# Nanobody mutations against a Bacteroidota antibiotic biosynthesis monooxygenase

The target is an antibiotic biosynthesis monooxygenase from Bacteroidota; the sequence may be one domain of it.

Target sequence: MIRIVKMHFRDEEVENFLQLFNEVYPMISSFAGCSELRLLRDKHTENILFTYSIWDHEKSLEAYRNSELFARTWKRTKALFAFKAEAWSVEEVTPGFLPPYTA

Starting nanobody, the first template, numbered sequentially along the chain: EVQLVESGGGLVQPGGSLRLSCAASGRTSRTYFMAWFRQAPGQEREFVAGIFILIDLTLYADSVRGRFTNSRDNSKNTLYLQMNSLRAEDTAVYYCAATNKPLSLKGFKATDNYYWGQGTLVTVSS

The predicted pose of the binder on its target:
């Protein structure tokens, strides 16, 4: 499953977040059930960033979200926001489930 | 670029307490992790306790959990190790370590790229 988190930082706090994320990246990316972690930035609004992570099961994501690692990371991260974060748990929609055109 | 100076070692009886200090100086702005390691005679240097600086997450080796407390004074760039209920097996040279490299939670080896202090001797004996 894929977890996407959108974060909108105050302009002056982006560098502080990047330093924080650099610290926690190896810890989160090696957390049990996590197979991928990426940090993405909106190309037009440089203080909007996203985490993209892949988890083997919802239970693994919940274990991470209940961990001390998450609690301490999120407390520090949310203090840097200009606006509230948004998050989605999503799955890939494959094109093979679309009906073929009959034209 | 980071200099580390340990102090507070000494001789103590079993069941006693000691507090170690590690003063950090130099280029400390990119330090992500500080830790205590120890080395007994004939043994490899082993992890004791560590702290991830930015999130203030403290970790302990199983052998010291509940007896040792790791803490940090940010205003003095000083790492502390409060050692309680000391045992003869805690006898070792204690080293302060710091790194500017991010680390995972999958073990802390003395072969990782650390800056080291010179060590301070702790002897627990009757």
């Amino acid at each position: 499953m894929i977890r996407i988190v959108k974060m909108h930082f105050r302009d002056e706090e982006v560098e502080n977040f990047l330093q924080l994320f650099n610290e926690v990246y190896p810890m989160i990316s090696s957390f049990a059930g996590c197979s991928e972690l990426r940090l993405l930035r909106d190309k037009h609004t440089e203080n909007i960033l996203f985490t993209y992570s892949i988890w083997d099961h919802e239970k693994s994501l919940e274990a991470y979200r209940n961990s001390e690692l998450f609690a301490r990371t999120w407390k520090r991260t949310k203090a840097l926001f200009a606006f509230k974060a948004e998050a989605w748990s999503v799955e890939e929609v494959t094109p093979g489930f679309l009906p073929p055109y009959t034209a | 670029e980071v200099q580390l100076v340990e102090s507070g070692g000494g001789l103590v009886q079993p069941g006693g307490s000691l507090r170690l200090s590690c003063a950090a100086s130099g280029r400390t702005s990119r330090t992500y992790f500080m830790a205590w390691f120890r080395q007994a005679p004939g043994q490899e240097r082993e992890f004791v306790a560590g702290i991830f600086i930015l999130i203030d997450l403290t970790l302990y080796a199983d052998s010291v959990r509940g007896r040792f407390t790791n803490s940090r004074d940010n205003s003095k760039n000083t790492l502390y190790l409060q050692m309680n209920s000391l045992r003869a097996e805690d006898t070792a040279v204690y080293y302060c370590a710091a790194t500017n490299k991010p680390l995972s939670l999958k073990g802390f080896k003395a072969t990782d790229n650390y800056y080291w202090g010179q060590g301070t001797l702790v002897t627990v004996s009757s």

Every structure and every binding outcome on this page was computed by a structure prediction model; none was measured in an assay.

## 1. L54Y

The first trial replaced L54, in the nanobody's CDR2, with tyrosine. Seemingly, the L54Y variant's affinity for the target was far lower than the template's, so the template stayed as it was.

In the template, the L54 side chain packed against Q19, L20 and E23 on the target, while its backbone hydrogen-bonded to the target's E23 and R76. With Y54, the model could not settle on a binding pose it trusted, so there were no new contacts to compare. Tyrosine is larger than leucine and carries a polar hydroxyl, and a likely reason is that the space filled by L54 did not accommodate it.

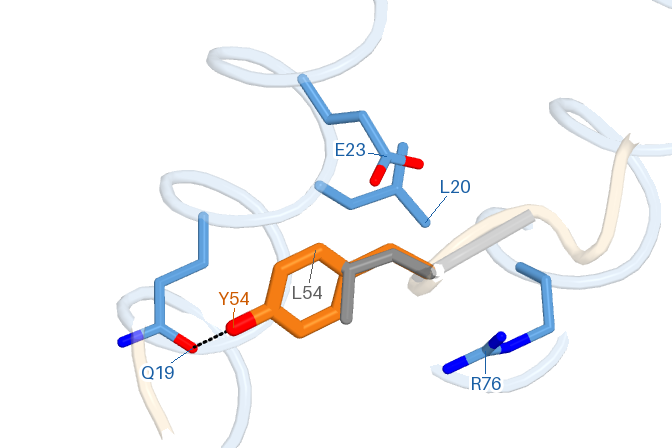
L54Y in close-up, with the old side chain in gray, the new one in orange and target residues Q19, L20, E23 and R76 in blue. Each close-up shows one of several predicted models, with close polar atoms joined by dashes; a bond that most other predictions lack is treated as absent in the text.

## 2. P102F

This mutation put phenylalanine in place of P102, in CDR3. The binder with P102F should bind the target far less avidly than the template, which was kept.

P102 had packed against N22 and P26 of the target, a small nonpolar contact at the CDR3 side of the interface. The variant gave no reliable pose, so the fate of those two contacts is unknown. Phenylalanine is much bulkier than proline, and crowding against the target may explain the predicted loss.

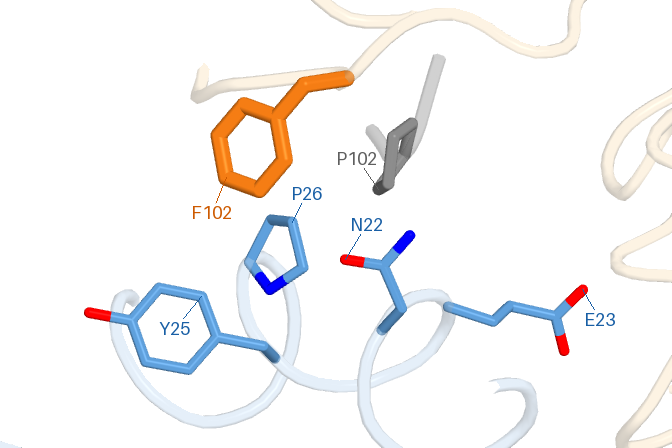
P102F in close-up, the variant laid onto the earlier design's pose, with target residues N22, E23, Y25 and P26.

## 3. L57N

L57, near the end of CDR2, became asparagine. Per the model, L57N probably impaired recognition of the target severely, and the template was unchanged.

L57 had lain against E68 and R72 on the target. Both are charged residues, but their side chains also have carbon-rich stretches that a leucine can cover. N57 is shorter and polar, so it probably offered a poorer nonpolar surface there. No dependable pose came out of this trial, and the contacts of N57 itself cannot be described.

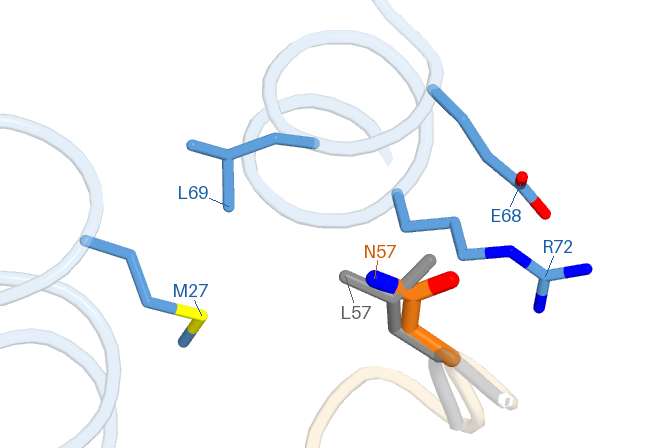
L57N in close-up, the variant laid onto the earlier design's pose, with target residues M27, E68, L69 and R72.

## 4. Y32S

Here Y32, in CDR1, was cut back to serine. Predicted binding to the target under Y32S was impaired, plainly though not as drastically as in the trials before it, and the template was retained.

Y32 had packed against the target's Q19, N22 and E23 and hydrogen-bonded to N22. S32 kept only the contact with E23. Neighboring binder residues changed too: S29 lost its backbone hydrogen bond to Q19, F52 no longer packed against E23, and I53 lost its backbone hydrogen bond to E23. L57 gained a contact with L69, which evidently did not compensate. Serine is small and polar, and it probably left too little side chain to fill the space.

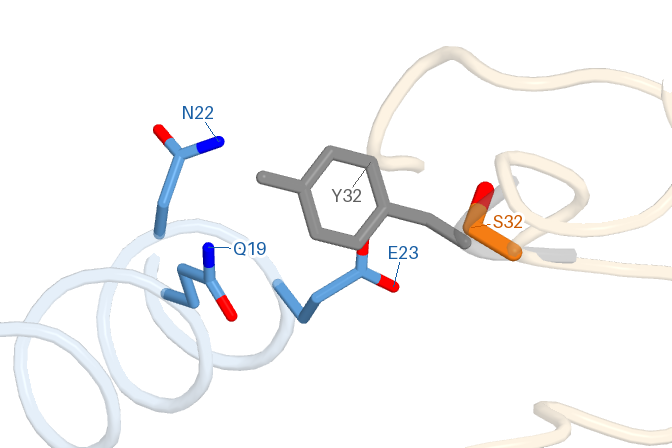
Y32S in close-up, with target residues Q19, N22 and E23.

## 5. D56E

D56, in CDR2, was exchanged for glutamate, which has the same negative charge on a side chain one carbon longer. D56E, applied to this binder, was predicted to yield a tighter binder of the target. It was carried forward, making E56 part of the template.

D56 had formed a salt bridge with R72 on the target, and its backbone hydrogen-bonded to the same residue. E56 kept the backbone hydrogen bond, but its side chain paired with R76 instead. The extra length probably let the acid reach this second arginine. The contacts show one salt bridge traded for another, not an added one, so they do not fully explain the gain.

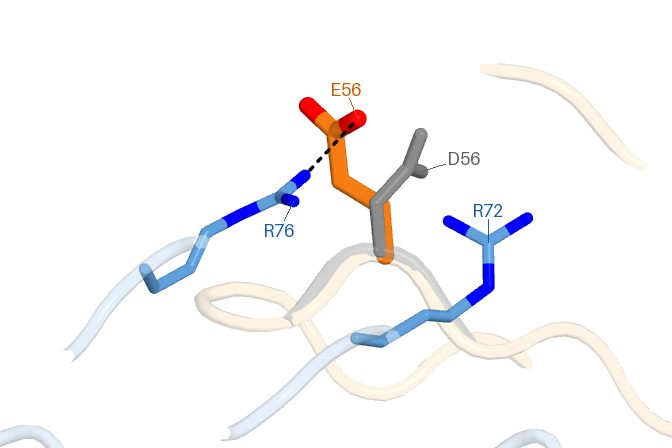
D56E in close-up, with target residues R72 and R76.

## 6. Y32V

Position 32 in CDR1 came up again, now with valine replacing Y32 in the template that carried E56. Seemingly, the Y32V variant's affinity for the target was higher than the template's. V32 joined E56 in the new template.

Y32 had touched Q19, N22 and E23 on the target and made a hydrogen bond to N22. V32 touched only E23, and the backbone hydrogen bond from the binder's S29 to Q19 disappeared. In return, I55 in CDR2 gained a contact with R76. On a simple count the interface had shrunk, so the contacts alone do not account for the improvement. Valine is compact like serine but nonpolar, and that difference may be why it suited the position.

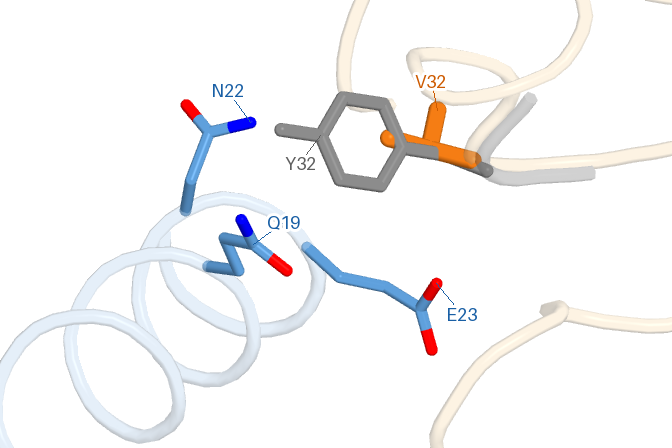
Y32V in close-up, with target residues Q19, N22 and E23.

## 7. P102F

The proline-to-phenylalanine change in CDR3 was repeated, this time on the template with V32 and E56. The binder with P102F should bind the target far less avidly than this template, which therefore stood.

P102 still packed against the target's N22 and P26 before the change. Once more, F102 left the model without a pose it could trust. The two mutations already carried forward had not made the position tolerant of a large aromatic ring, and the added bulk remains the likeliest cause.

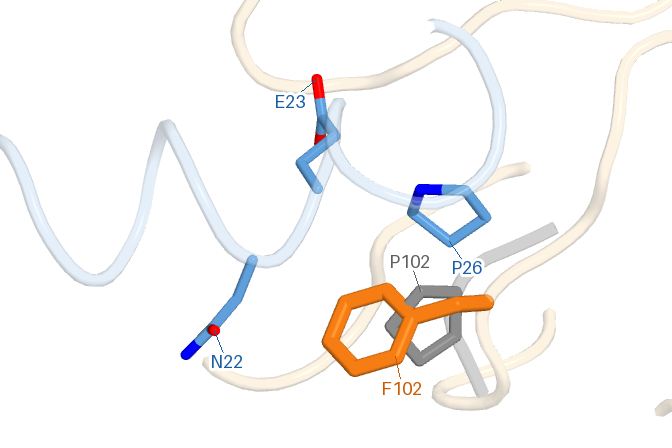
P102F in close-up on the later template, with target residues N22, E23 and P26.

## 8. F52I

F52, in CDR2, was changed to isoleucine. Per the model, F52I probably impaired recognition of the target by a large margin, and the template did not change.

F52 had packed against E23 and M27 on the target; I52 kept only M27. Around it, I53 lost its backbone hydrogen bond to E23, and L54 lost both its packing on Q19 and its backbone hydrogen bond to E23. There were gains as well: L57 met L69, P102 met E23, and the backbone of L105 hydrogen-bonded to S30. These did not rescue the variant. Isoleucine is nonpolar but smaller than phenylalanine and has no aromatic ring, so it probably filled the site less well.

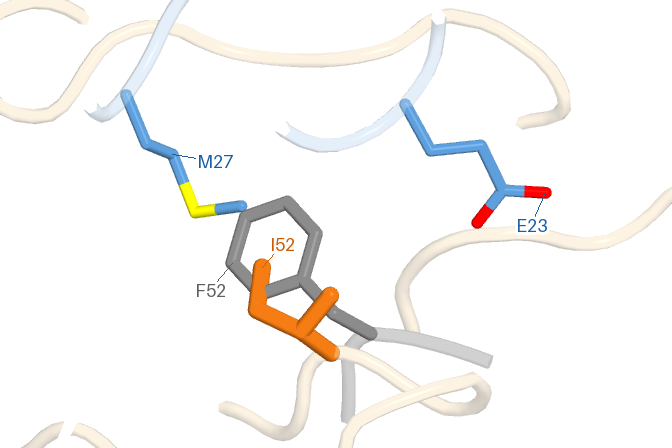
F52I in close-up, with target residues E23 and M27.

## 9. I53T

I53, also in CDR2, was replaced by threonine. Predicted binding to the target under I53T was preserved, at about the template's level. With no clear advantage, the mutation was not carried forward.

I53 had contributed a backbone hydrogen bond to the target's E23. T53 kept that bond and added a second hydrogen bond to E23 from its side chain. The addition brought no visible benefit. One possible reason is that the polar threonine side chain gave up about as much by leaving water as it gained from the new bond.

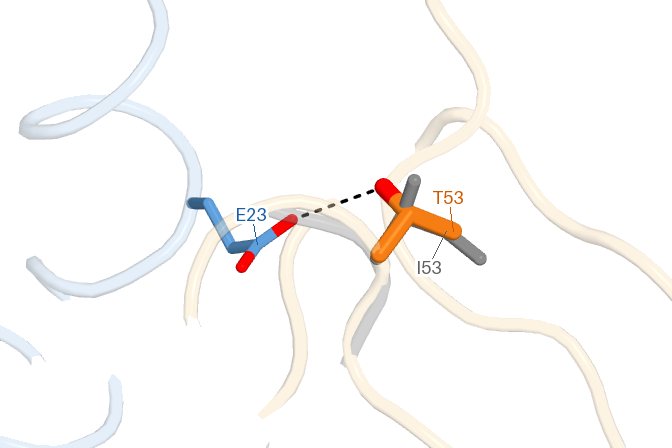
I53T in close-up, with target residue E23.

## 10. V32P

The valine now at position 32 in CDR1 was swapped for proline. V32P, applied to this binder, was predicted to yield a far looser binder of the target, and V32 was kept.

V32 had packed against E23 on the target. P32 gave no pose firm enough to read contacts from. Proline is nonpolar and similar in size to valine, so neither property is an obvious culprit. Its ring restricts the backbone, which may have disturbed the shape of CDR1.

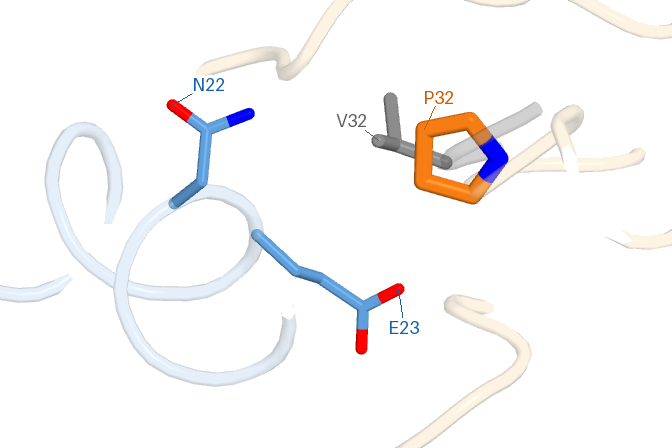
V32P in close-up, with target residues N22 and E23.

## 11. L54Y

Tyrosine was tried again at position 54 in CDR2, now beside V32 and E56. Seemingly, the L54Y variant's affinity for the target was far lower than the template's, and L54 remained.

This time the model did return contacts. Y54 still packed against Q19 and L20 on the target and kept the backbone hydrogen bonds to E23 and R76, but it no longer packed against E23. Nearby, I55 lost its contact with R76. These are modest changes for so large a predicted drop. The larger, partly polar side chain was probably a poor fit, though the contacts show only part of the cost.

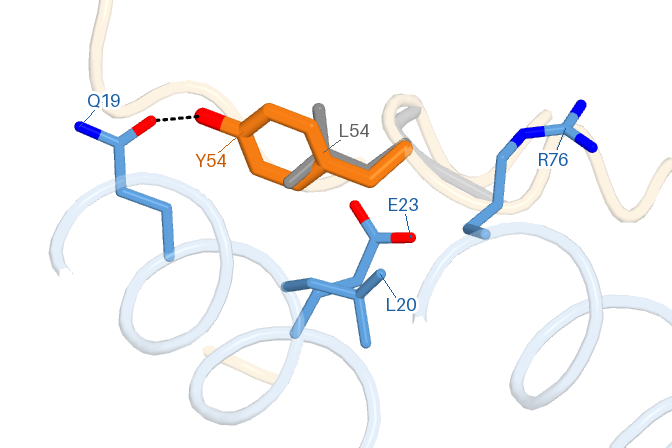
L54Y in close-up on the later template, with target residues Q19, L20, E23 and R76.

## 12. L54E

Glutamate then took the place of L54. The binder with L54E should bind the target far less avidly than the template, so leucine was retained.

On paper, E54 gained contacts. It kept the packing on the target's Q19, L20 and E23 and both backbone hydrogen bonds, then added a hydrogen bond to Q19 and a salt bridge with R76. S29 also regained its backbone hydrogen bond to Q19, while I55 lost R76. Yet E54 placed a negative charge against E23, which is itself negative, and beside the nonpolar L20. That clash of character probably outweighed the new polar bonds.

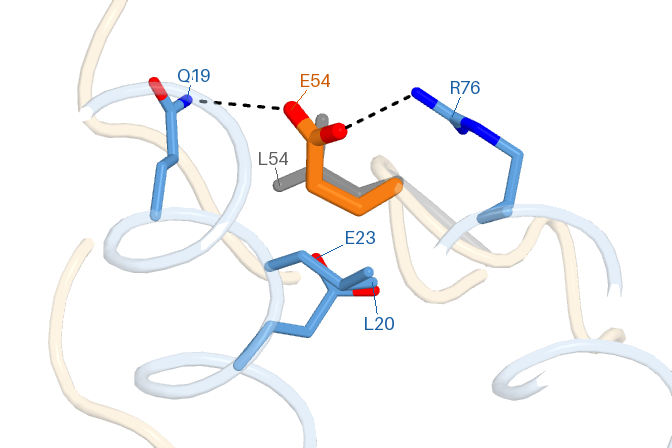
L54E in close-up, with target residues Q19, L20, E23 and R76.

## 13. L105Y

L105, in CDR3, was changed to tyrosine. Per the model, L105Y probably impaired recognition of the target, a plain loss rather than a collapse. The template was left alone.

L105 had packed against M27 on the target. Y105 kept M27 and reached L69 as well, but the neighboring K106 lost its contact with S30. The wider reach did not pay off, possibly because tyrosine's bulk and hydroxyl suited this nonpolar spot less well than leucine.

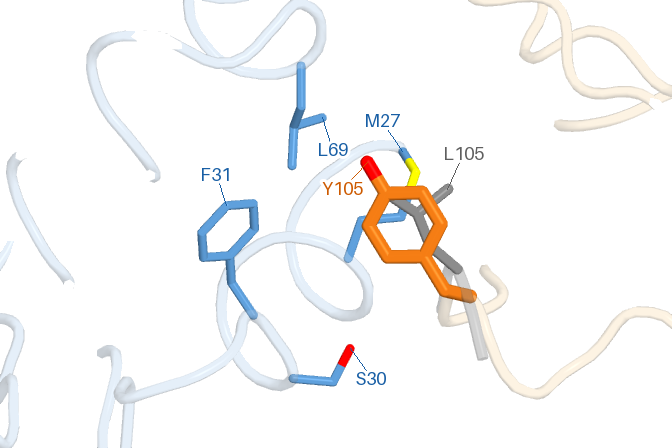
L105Y in close-up, with target residues M27, S30, F31 and L69.

## 14. L105T

Threonine was the next replacement for L105. Predicted binding to the target under L105T was badly impaired, and L105 stayed in the template.

T105 still touched the target's M27. Elsewhere, L57 gained L69, while I55 lost R76 and K106 lost S30. Threonine is smaller than leucine and partly polar, so it probably covered the nonpolar methionine less effectively, even though the contact itself survived.

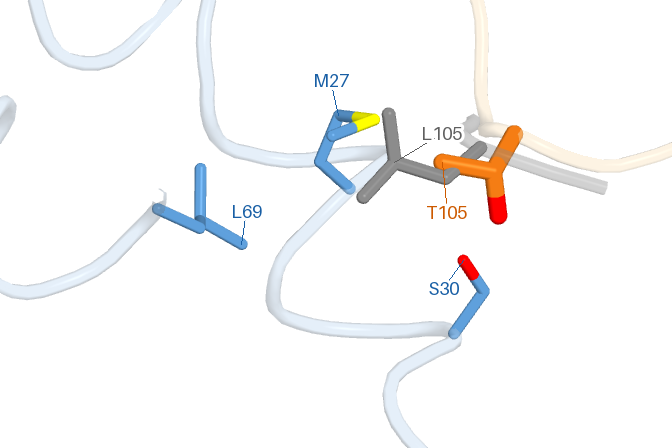
L105T in close-up, with target residues M27, S30 and L69.

## 15. P102R

P102, in CDR3, was replaced by arginine. P102R, applied to this binder, was predicted to yield a far looser binder of the target, and the proline was kept.

P102 had packed against N22 and P26 on the target; R102 held on to P26 alone. Arginine is long, flexible and positively charged, and it formed no salt bridge here. Its charge was probably left without a partner at a spot where a small nonpolar residue had fitted.

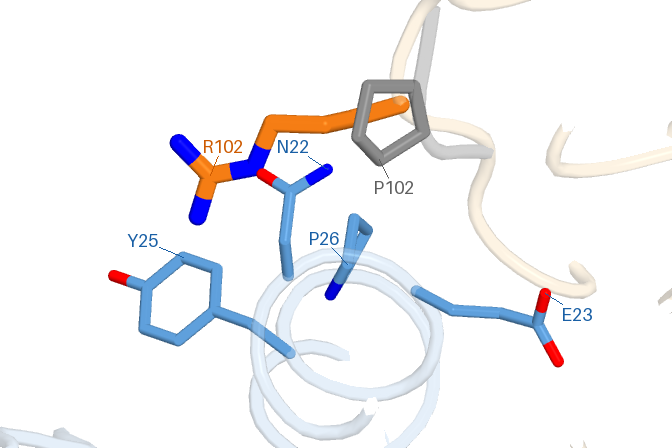
P102R in close-up, with target residues N22, E23, Y25 and P26.

## 16. F52P

F52, in CDR2, was changed to proline. Seemingly, the F52P variant's affinity for the target was far lower than the template's, and F52 was retained.

P52 still packed against E23 and M27 on the target, as F52 had. F33 gained M27, L57 gained L69, and L105 gained a backbone hydrogen bond to S30, while V32 lost E23 and I55 lost R76. The contact list therefore does not explain such a large loss. Proline lacks the broad aromatic face of phenylalanine, which may matter more than the list suggests.

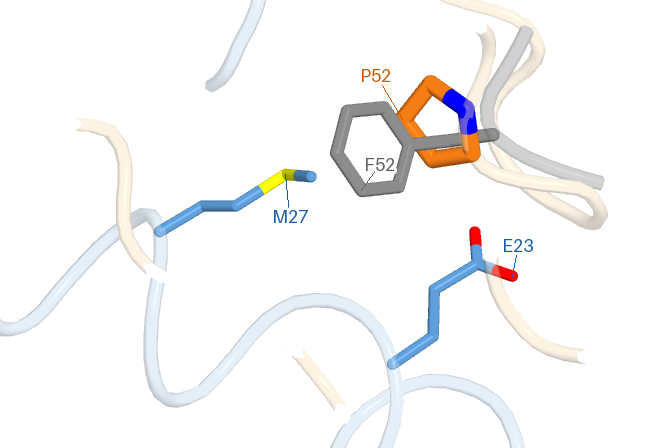
F52P in close-up, with target residues E23 and M27.

## 17. I53G

Glycine replaced I53 in CDR2. The binder with I53G should bind the target far less avidly than the template, which was not altered.

G53 kept the backbone hydrogen bond to the target's E23, but V32 in CDR1 lost its packing on that same residue. Since the backbone bond survived, the loss probably came from removing the side chain, which leaves the loop more flexible and less filled.

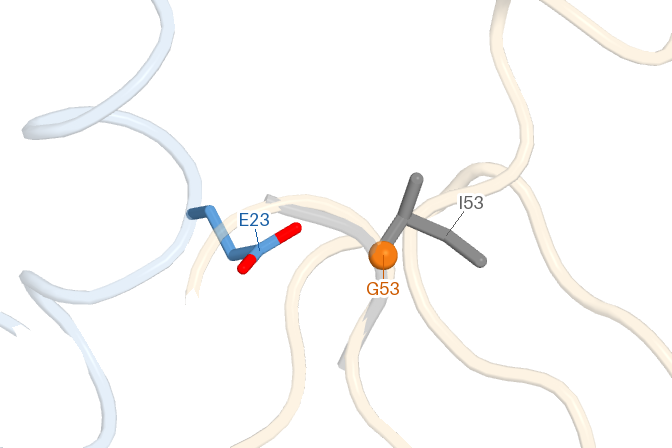
I53G in close-up, with target residue E23.

## Final design

The best design overall was the template carrying D56E and Y32V, predicted to bind far better than the starting nanobody. In its final model, E56 kept the backbone hydrogen bond to R72, but its salt bridge with R76 was no longer listed, so that bond should not be credited with the whole gain.

Final sequence: EVQLVESGGGLVQPGGSLRLSCAASGRTSRTVFMAWFRQAPGQEREFVAGIFILIELTLYADSVRGRFTNSRDNSKNTLYLQMNSLRAEDTAVYYCAATNKPLSLKGFKATDNYYWGQGTLVTVSS

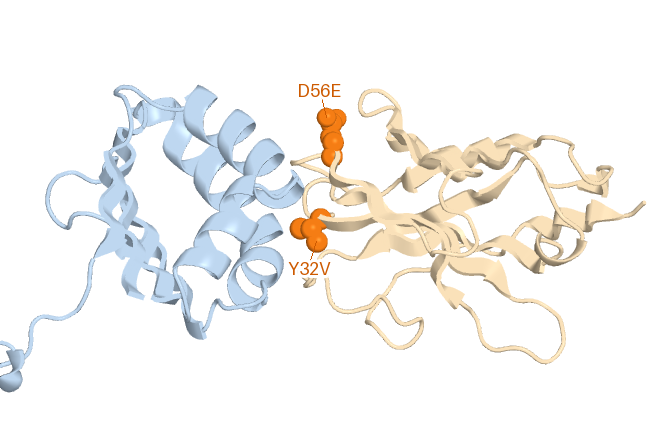
The whole final complex, with the target in pale blue, the binder in pale orange and the side chains that differ from the start as orange spheres.

## What this target wants from a binder

The predictions favor a mostly nonpolar surface laid against the target's helices, with CDR2 at its center. Position 54 favored leucine over tyrosine or glutamate, even when glutamate added polar bonds. Position 52 favored phenylalanine; neither isoleucine nor proline replaced it. Position 57 also favored leucine, though asparagine was the only alternative tried.

Position 53 accepted isoleucine or threonine but not glycine, which suggests that it needs a branched side chain more than a particular polarity. At position 56 an acid facing R72 and R76 served well, with glutamate predicted to be better than aspartate.

In CDR1, position 32 favored valine over tyrosine. Serine and proline also fell short of the templates they were tested on, so compact and nonpolar, without proline's rigidity, is the best reading. In CDR3, position 102 favored proline over phenylalanine or arginine, and position 105 favored leucine over tyrosine and, by a wider margin, threonine.

The predictions advise against bulk or charge at 102, a negative charge at 54 near E23, and judging a mutation by its number of contacts. Several variants gained contacts and were still predicted to bind worse, while Y32V lost some and was predicted to bind better.